Scientist: What surface does this minibinder cover on its target, bacterial dCMP deaminase?

The target sequence: MTPPRVRPDWDEYFFNITLEVARRASCLRRQIGAIVVRDKRIIATGYNGAPPGVRSSMEIGSCLRDERGIASGTHHEICRGLHAEQNAILQAARFGTSAQGSTLYCTHQPCSICAKIIIGAGIVEVKYLYGYPDTLTQQYFAEAGIPCHHSSHPRGGSNQ

The starting binder: MFKTEIKILKGEDIYHVLVFVYNEDNEGNNQVFVFEFDDSYSDEEVKRKGDERAERLKERFNR

Modelled complex:
Amino acid sequence: MTPPRVRPDWDEYFFNITLEVARRASCLRRQIGAIVVRDKRIIATGYNGAPPGVRSSMEIGSCLRDERGIASGTHHEICRGLHAEQNAILQAARFGTSAQGSTLYCTHQPCSICAKIIIGAGIVEVKYLYGYPDTLTQQYFAEAGIPCHHSSHPRGGSNQ
Amino acid sequence: MFKTEIKILKGEDIYHVLVFVYNEDNEGNNQVFVFEFDDSYSDEEVKRKGDERAERLKERFNR
């Protein structure tokens, strides 16, 4: 017998919050969000955007990757913005809360560069909604013993 | 100059208050903070406390 649906699944709830964070992204290509959760508490958040003092793609009105014809997901060092996962970990560092032992919720699967940073921050589990599996990302997480799960979000959310 | 906006998400036993701290002229410093209040707080109390947290963050970022 299935009980009445009285409360959302915690993953569903945290993904809804992650999507709300993503709405503030300044990247012209995509709005990407991340939150860091430990013991059901959100200890940090991030969305993709330029570092403090660096002009965003929205402020300039162009994306370097588009100007140079660079495919999405490659040459990450050319984009002005930090990734959502990076910014979430940096929020923890700037405002004094360790990410050790946390679960990272992302709107999109982390790239391989972010996977290394996530491992180094002491995050122990990753969950994401969108994106295709990246073989190198999955390999790094597997070697580190960190589960990385592609989740089904019941509402499907827009990821514009 | 930094501004704030809040969004209150009500769960079964908990409220999550998202405080968006943003500067339209310098998006690199924008942040989202999350505060939690248990169900001993009324909807009205959560709104008031959320606004207080947002005001303190606005003051901190505009120092």

Colleague: It covers a helical face mixing aromatic, aliphatic and charged side chains, a neighboring strand, nearby loops and part of another helix. The structures here are computed, and every outcome reflects a prediction about the interface rather than a measured affinity.

Scientist: Call the best design so far the parent. What do Glu27Asp and Asn30His, in a binder loop, do to the start?

Colleague: The pair scores about level, so the parent stays. Asp27 trades a backbone hydrogen bond to target Glu59 for a bond to target Ser56, but remains near Glu59's like charge. His30 rests against target Tyr47, which Asn30 only grazes. Elsewhere, contacts with target Ile17 and Ile42 are lost, perhaps offsetting this.

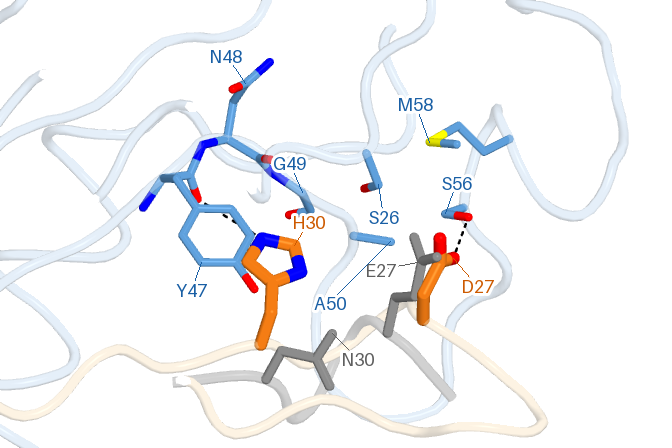
Glu27Asp and Asn30His near target Tyr47 and Ser56, with old side chains gray, new ones orange and target residues blue. In every panel, a dashed line is a polar contact in that particular model; the text goes by what most predictions agree on, which may be fewer bonds.

Scientist: And Gly11His in the first strand, with Gly28Glu in the loop?

Colleague: That scores far above the parent and replaces it. Both glycines hardly reach the target. His11 now lies against target Trp10 and Tyr13, Glu28 hydrogen-bonds to target Gly53's backbone, and binder His16 gains target Phe14. Filling empty space plausibly helps, though neither replacement can be credited alone.

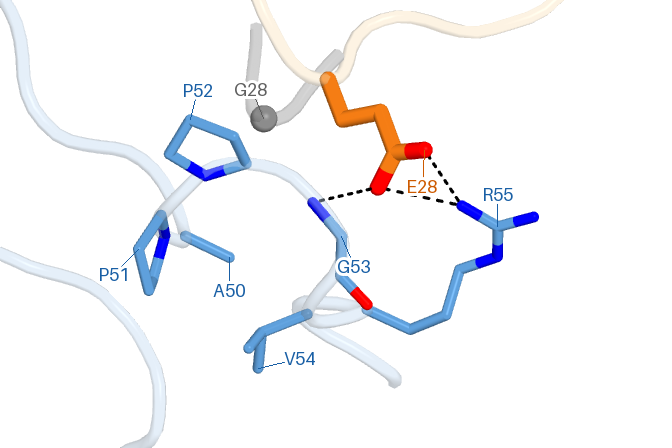
Gly28Glu beside target Pro52, Gly53 and Arg55.

Scientist: What about Glu12Trp, His16Tyr and Phe20Asp?

Colleague: The calculation strongly disfavors them. In the parent, loop residue Glu12 hydrogen-bonds to target Trp10. On the second strand, His16 bonds to target Tyr13 and Lys40's backbone, while Phe20 leans on target Arg24. The variant has no reliable placement, so blame cannot be divided.

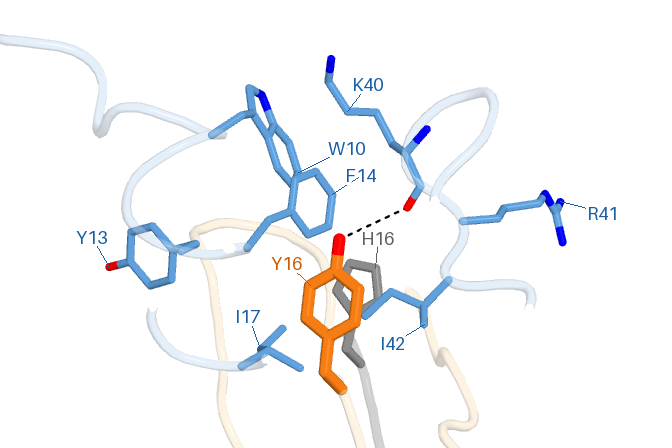
His16Tyr among target Tyr13, Phe14, Ile17 and Ile42.

Scientist: How does Glu28Ile fare?

Colleague: It roughly ties, and Glu28 stays. Isoleucine leaves target Gly53 for Tyr47. Binder Asn30 gains hydrogen bonds to the target backbone, while binder Gln31 loses its bond to target Gln91. The loop seems to have comparable alternative arrangements.

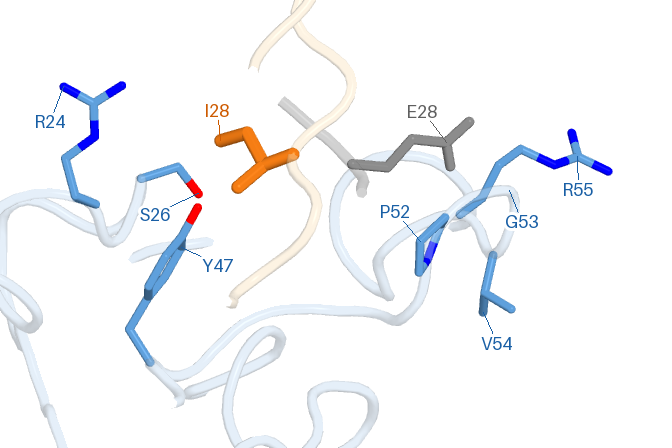
Glu28Ile with target Tyr47 and Gly53.

Scientist: And Leu18Asn, on the second strand?

Colleague: It scores far below the parent. Leu18 meets target Ile17, hydrocarbon against hydrocarbon, whereas the variant cannot be placed with confidence. Asparagine is polar and a poorer strand former, so it may disturb that patch or the binder's own sheet.

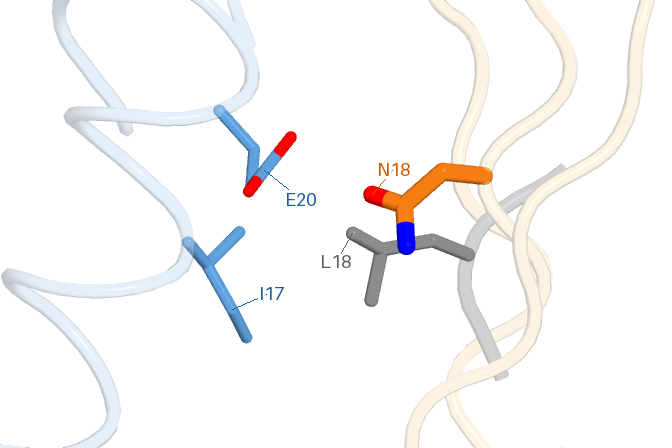
Leu18Asn near target Ile17 and Glu20.

Scientist: What does Ile14Gly do on that strand?

Colleague: It underperforms badly in silico. Ile14 covers target Trp10, while glycine makes no lasting contact. Binder Glu12 also stops packing against Trp10, and binder His16 loses target Phe14 and Lys40, suggesting that a side chain here supports its neighbors.

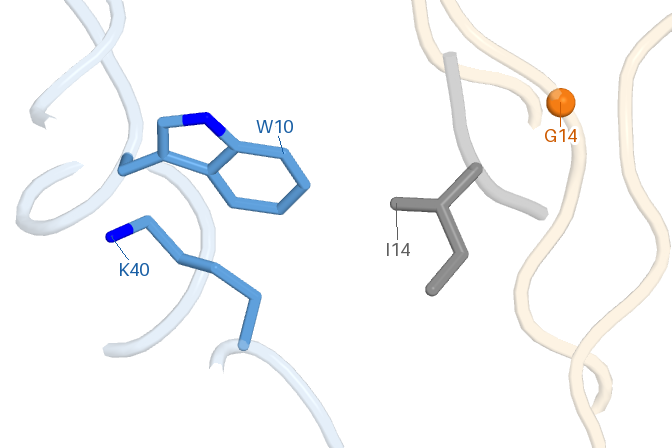
Ile14Gly beside target Trp10 and Lys40.

Scientist: Suppose a step combines Leu9Ile and Phe33Gln.

Colleague: That is heavily disfavored by the calculation. Leu9, on the first strand, lies against target Tyr13 and Ile17, and Phe33, on the third, against target Gln91 and Phe95. No dependable pose emerges for the variant. Either the altered branching or the lost ring could be responsible.

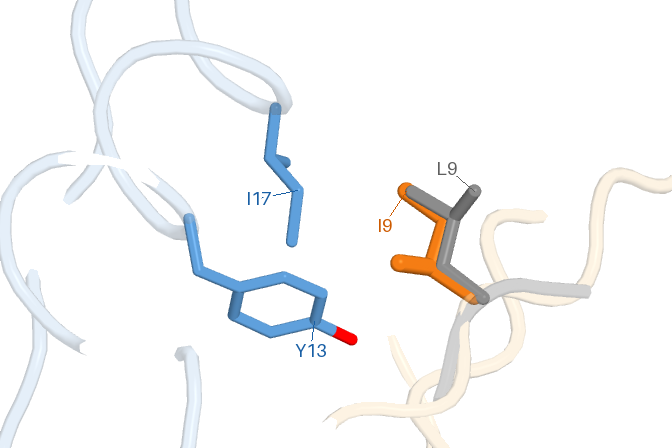
Leu9Ile, overlaid on the earlier design's pose, near target Tyr13 and Ile17.

Scientist: What about His11Tyr alone?

Colleague: It scores below the parent. Tyrosine keeps target Trp10 and Tyr13 and adds hydrogen bonds to the backbone of target Pro8 and Asp9, while binder Leu9 loses its backbone bond to Tyr13. These contacts do not clearly explain the decline.

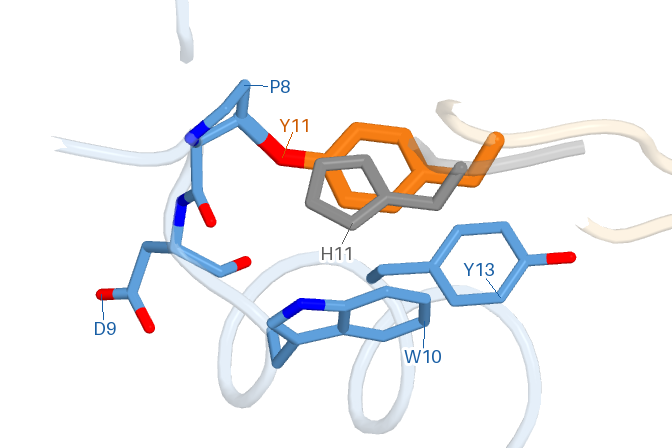
His11Tyr with target Pro8, Asp9, Trp10 and Tyr13.

Scientist: And His11Met, Tyr22Phe and Asn29Arg together?

Colleague: The calculation has no real preference, so the parent stands. Met11 keeps histidine's aromatic partners and adds target Pro8 and Asp9. Phe22 gives up a glancing contact with target Arg24, and Arg29 leaves target Pro52. Binder Leu9's backbone bond also goes, as do binder His16's and Leu18's contacts with target Ile17, without evident net cost.

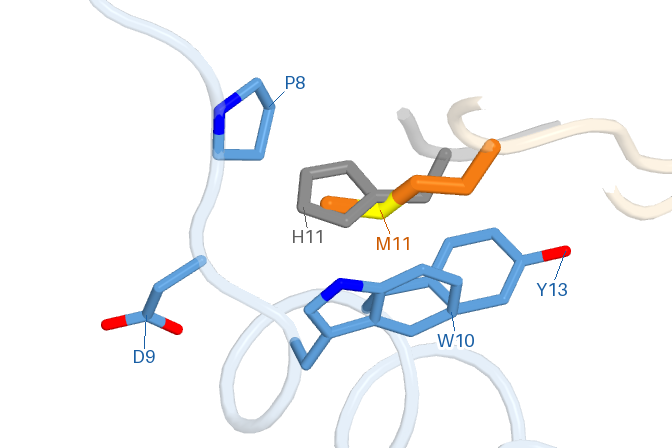
His11Met near target Pro8, Asp9, Trp10 and Tyr13.

Scientist: What happens with Val32Ile, on the third strand?

Colleague: It outperforms the parent in silico and is carried forward. Isoleucine preserves the packing against target Val21 and the backbone hydrogen bonds to target Thr45 and Gln91, and also reaches target Arg24 and Tyr47. The extra carbon probably fills this site better, even though some contacts with target Tyr13 and Ile17 disappear.

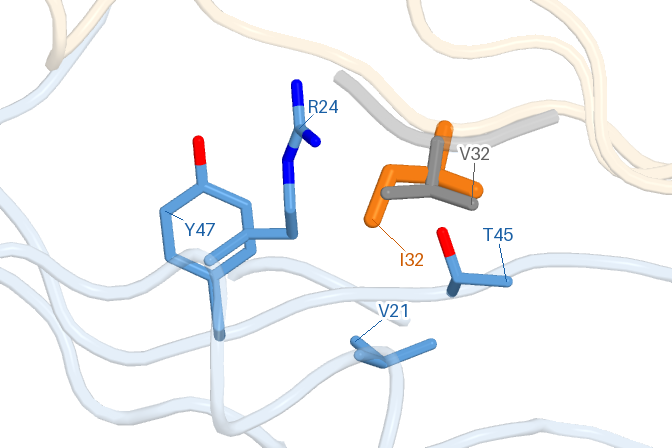
Val32Ile among target Val21, Arg24, Thr45 and Tyr47.

Scientist: Then Leu9Gln, Gln31Asp and Val34Leu?

Colleague: Together they score far below the new parent. There, Leu9 covers target Tyr13 and Ile17, Gln31 hydrogen-bonds to target Gln91, and Val34 meets target Ile42. The variant's position is too uncertain to read contacts, though added polarity or altered shape might disrupt the hydrophobic packing.

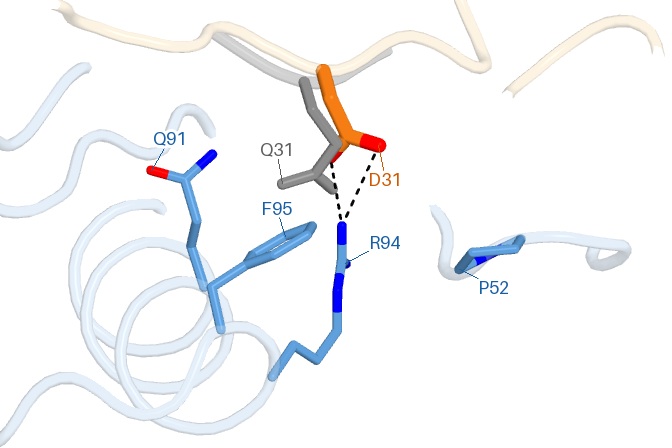
Gln31Asp near target Gln91, Arg94 and Phe95.

Scientist: And Gln31Glu by itself?

Colleague: It scores about the same and is not kept. Glutamate retains the bond to target Gln91 and adds a salt bridge to target Arg94, while binder Ile32 loses target Tyr47. The new charge pair may barely repay the cost of shedding water.

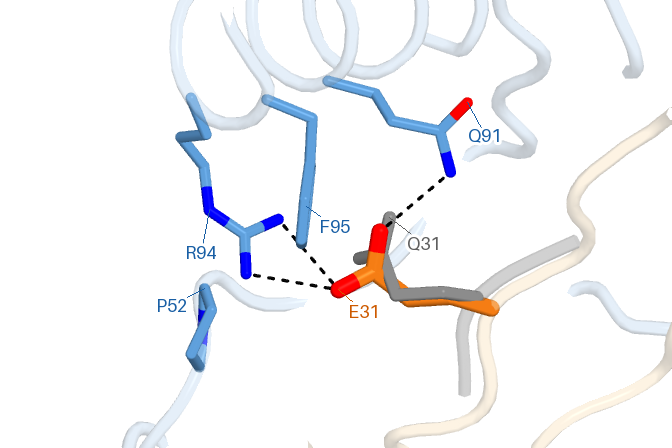
Gln31Glu beside target Gln91 and Arg94.

Scientist: How about His16Met with Glu36Ala?

Colleague: They underperform in silico by a wide margin. Met16 still finds hydrophobic partners but lacks histidine's hydrogen bonds to target Tyr13 and Lys40. On the third strand, Ala36 loses the salt bridge to target Arg41 and the bond to target Ile42's backbone. Those polar losses are a likely cause, in unknown shares.

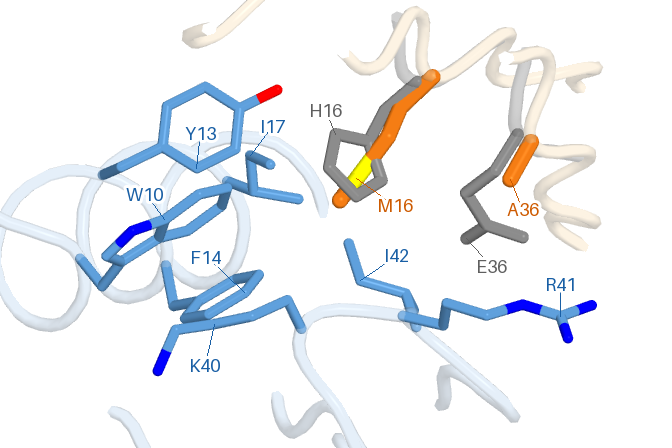
His16Met and Glu36Ala with target Tyr13, Lys40, Arg41 and Ile42.

Scientist: What does His11Met do alone?

Colleague: It comes out even, leaving His11 in place. Methionine also covers target Trp10 and Tyr13, exchanging target Pro8 for Asp9. Covering those rings apparently does not require another ring.

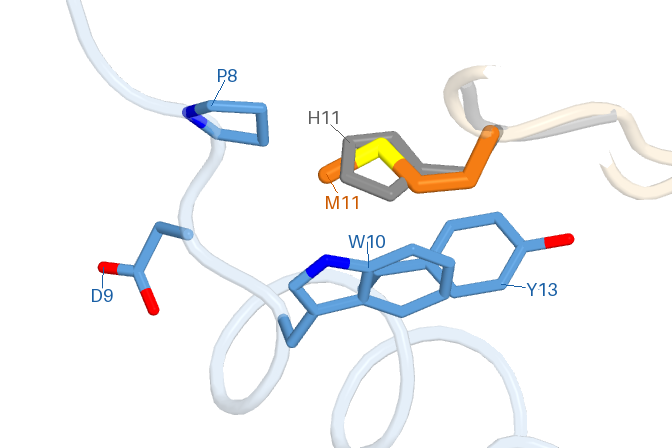
His11Met beside target Asp9, Trp10 and Tyr13.

Scientist: And Leu9His, Ile14Met and Glu36Asn?

Colleague: This step is favored by the calculation and becomes the parent. His9 keeps leucine's packing partners while adding a hydrogen bond to target Glu20 and a backbone bond to target Tyr13. Met14 extends beyond target Trp10 and Lys40 to Arg41. Asn36 loses the salt bridge but still bonds to target Ile42. Elsewhere, binder Asp13 pairs with target Lys40, and binder Leu18 regains target Ile17. The gain belongs to the combination.

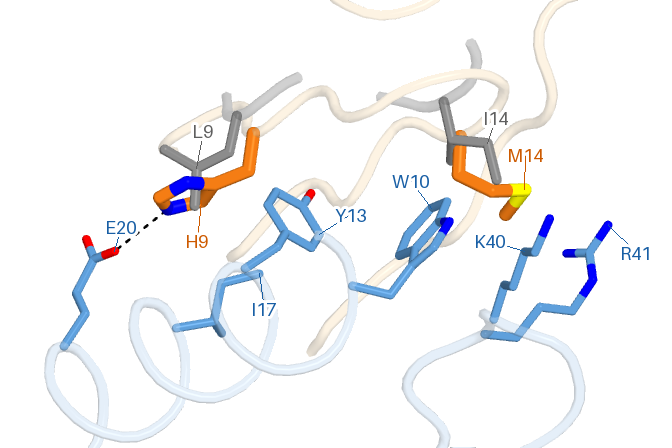
Leu9His and Ile14Met with target Trp10, Tyr13, Glu20 and Lys40.

Scientist: What if Asn36Glu restores the glutamate?

Colleague: The result is essentially unchanged, so Asn36 stays. Both residues lie against target Arg41 and hydrogen-bond to target Ile42's backbone. Charge seems optional here, which suggests that the preceding gain comes from binder position 9, 14 or both.

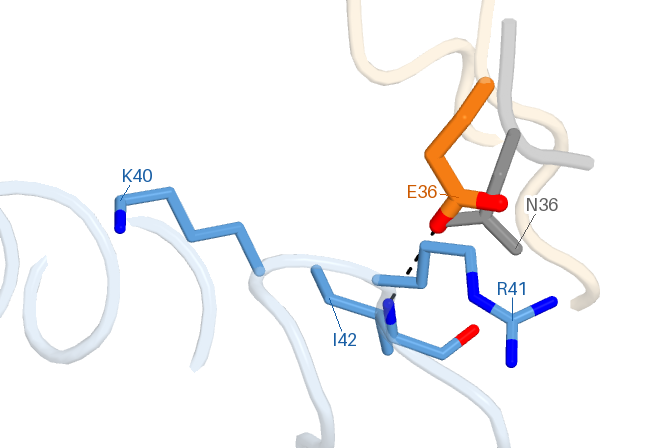
Asn36Glu near target Lys40, Arg41 and Ile42.

Scientist: What about His11Tyr, Val34Thr and Asn36Tyr?

Colleague: The trio scores far below the parent. Tyr11 and Thr34 add hydrogen bonds to the backbone of target Pro8 and Ile42, respectively, but Tyr36 loses asparagine's bond to Ile42. Binder Glu12 and Asp13 also lose polar links to target Trp10 and Lys40. Tyr11 may contribute, since it underperforms alone in an earlier parent.

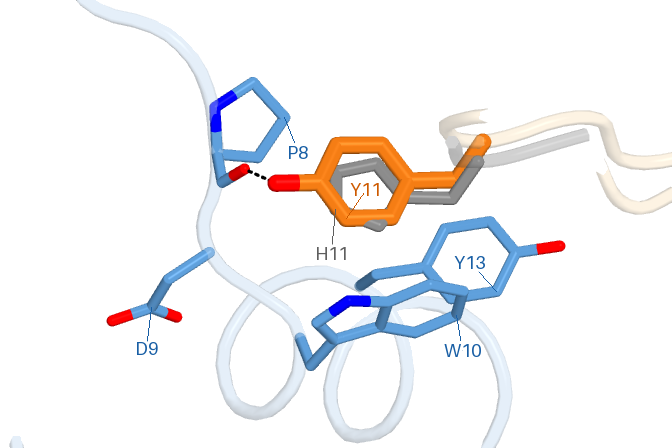
His11Tyr beside target Pro8, Trp10 and Tyr13.

Scientist: And Glu12Met with Gln31Leu?

Colleague: They score on a par with the parent, which is retained. Met12 touches target Trp10 without glutamate's hydrogen bond, and Leu31 settles against target Phe95, which Gln31 only brushes. Lost contacts with target Lys40 and Glu20 may cancel any benefit.

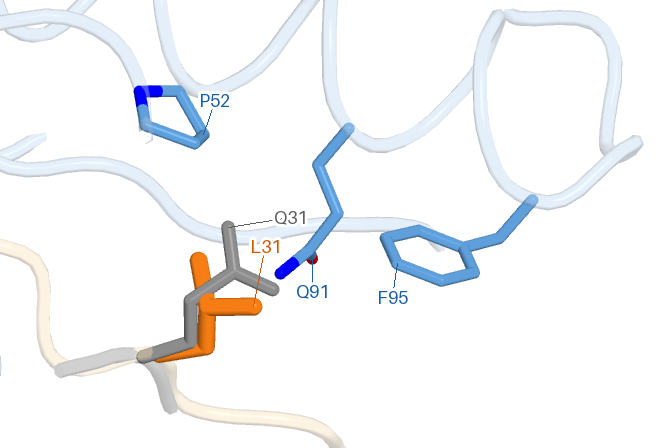
Gln31Leu near target Pro52, Gln91 and Phe95.

Scientist: How does Phe33Trp compare?

Colleague: It is neither favored nor disfavored, so Phe33 stays. Tryptophan keeps target Phe95 but loses target Gln91, and the larger ring brings no apparent advantage.

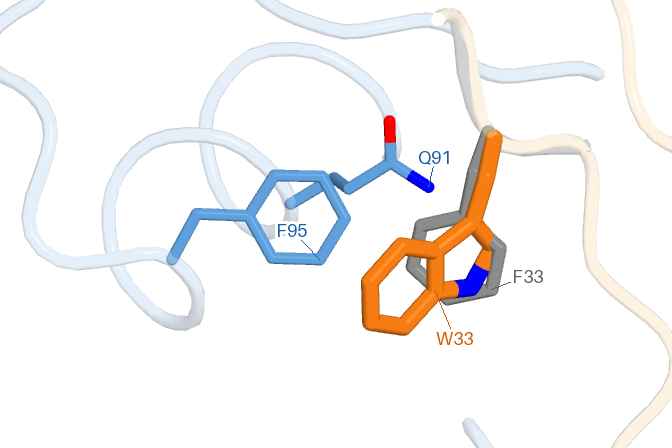
Phe33Trp with target Gln91 and Phe95.

Scientist: Which design is best overall?

Colleague: The one carrying Leu9His, Gly11His, Ile14Met, Gly28Glu, Val32Ile and Glu36Asn. It scores far above the start, and its interface is predicted with confidence.

Its sequence: MFKTEIKIHKHEDMYHVLVFVYNEDNEENNQIFVFNFDDSYSDEEVKRKGDERAERLKERFNR

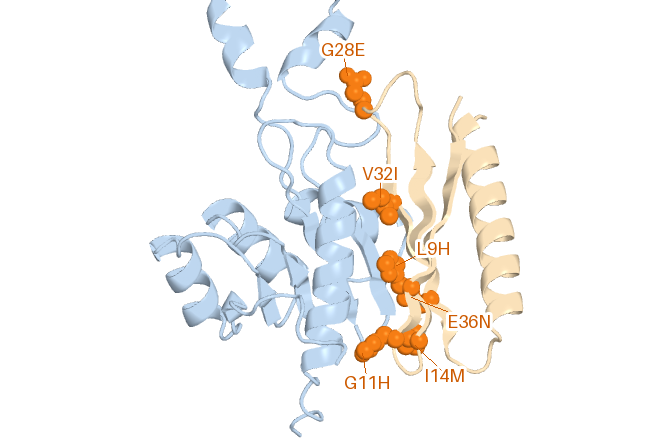
The final complex, with the target pale blue, the binder pale orange and side chains that differ from the start as orange spheres.

Scientist: So what does this target want from a binder?

Colleague: The predictions favor a sheet that covers the target's hydrophobic residues and hydrogen-bonds around them. Over target Trp10, Tyr13 and Ile17, that means histidine at binder positions 9 and 16, histidine or methionine at 11, a substantial nonpolar side chain at 14, and leucine at 18. On the binder's third strand, they favor isoleucine at 32 against target Val21, and accept phenylalanine or tryptophan at 33 against target Phe95. Binder Val34 covers target Ile42, with asparagine or glutamate at 36 bonding to its backbone.

The predictions argue against glycine at binder position 14, asparagine at 18 and tyrosine at 11. They also suggest caution in replacing binder His16, Phe20 or Val34, or removing the ring at 33 or the hydrogen bond at 36, though that evidence comes only from combined replacements. Binder positions 27 to 31 tolerate several changes, but extra contacts there do not reliably improve predicted binding.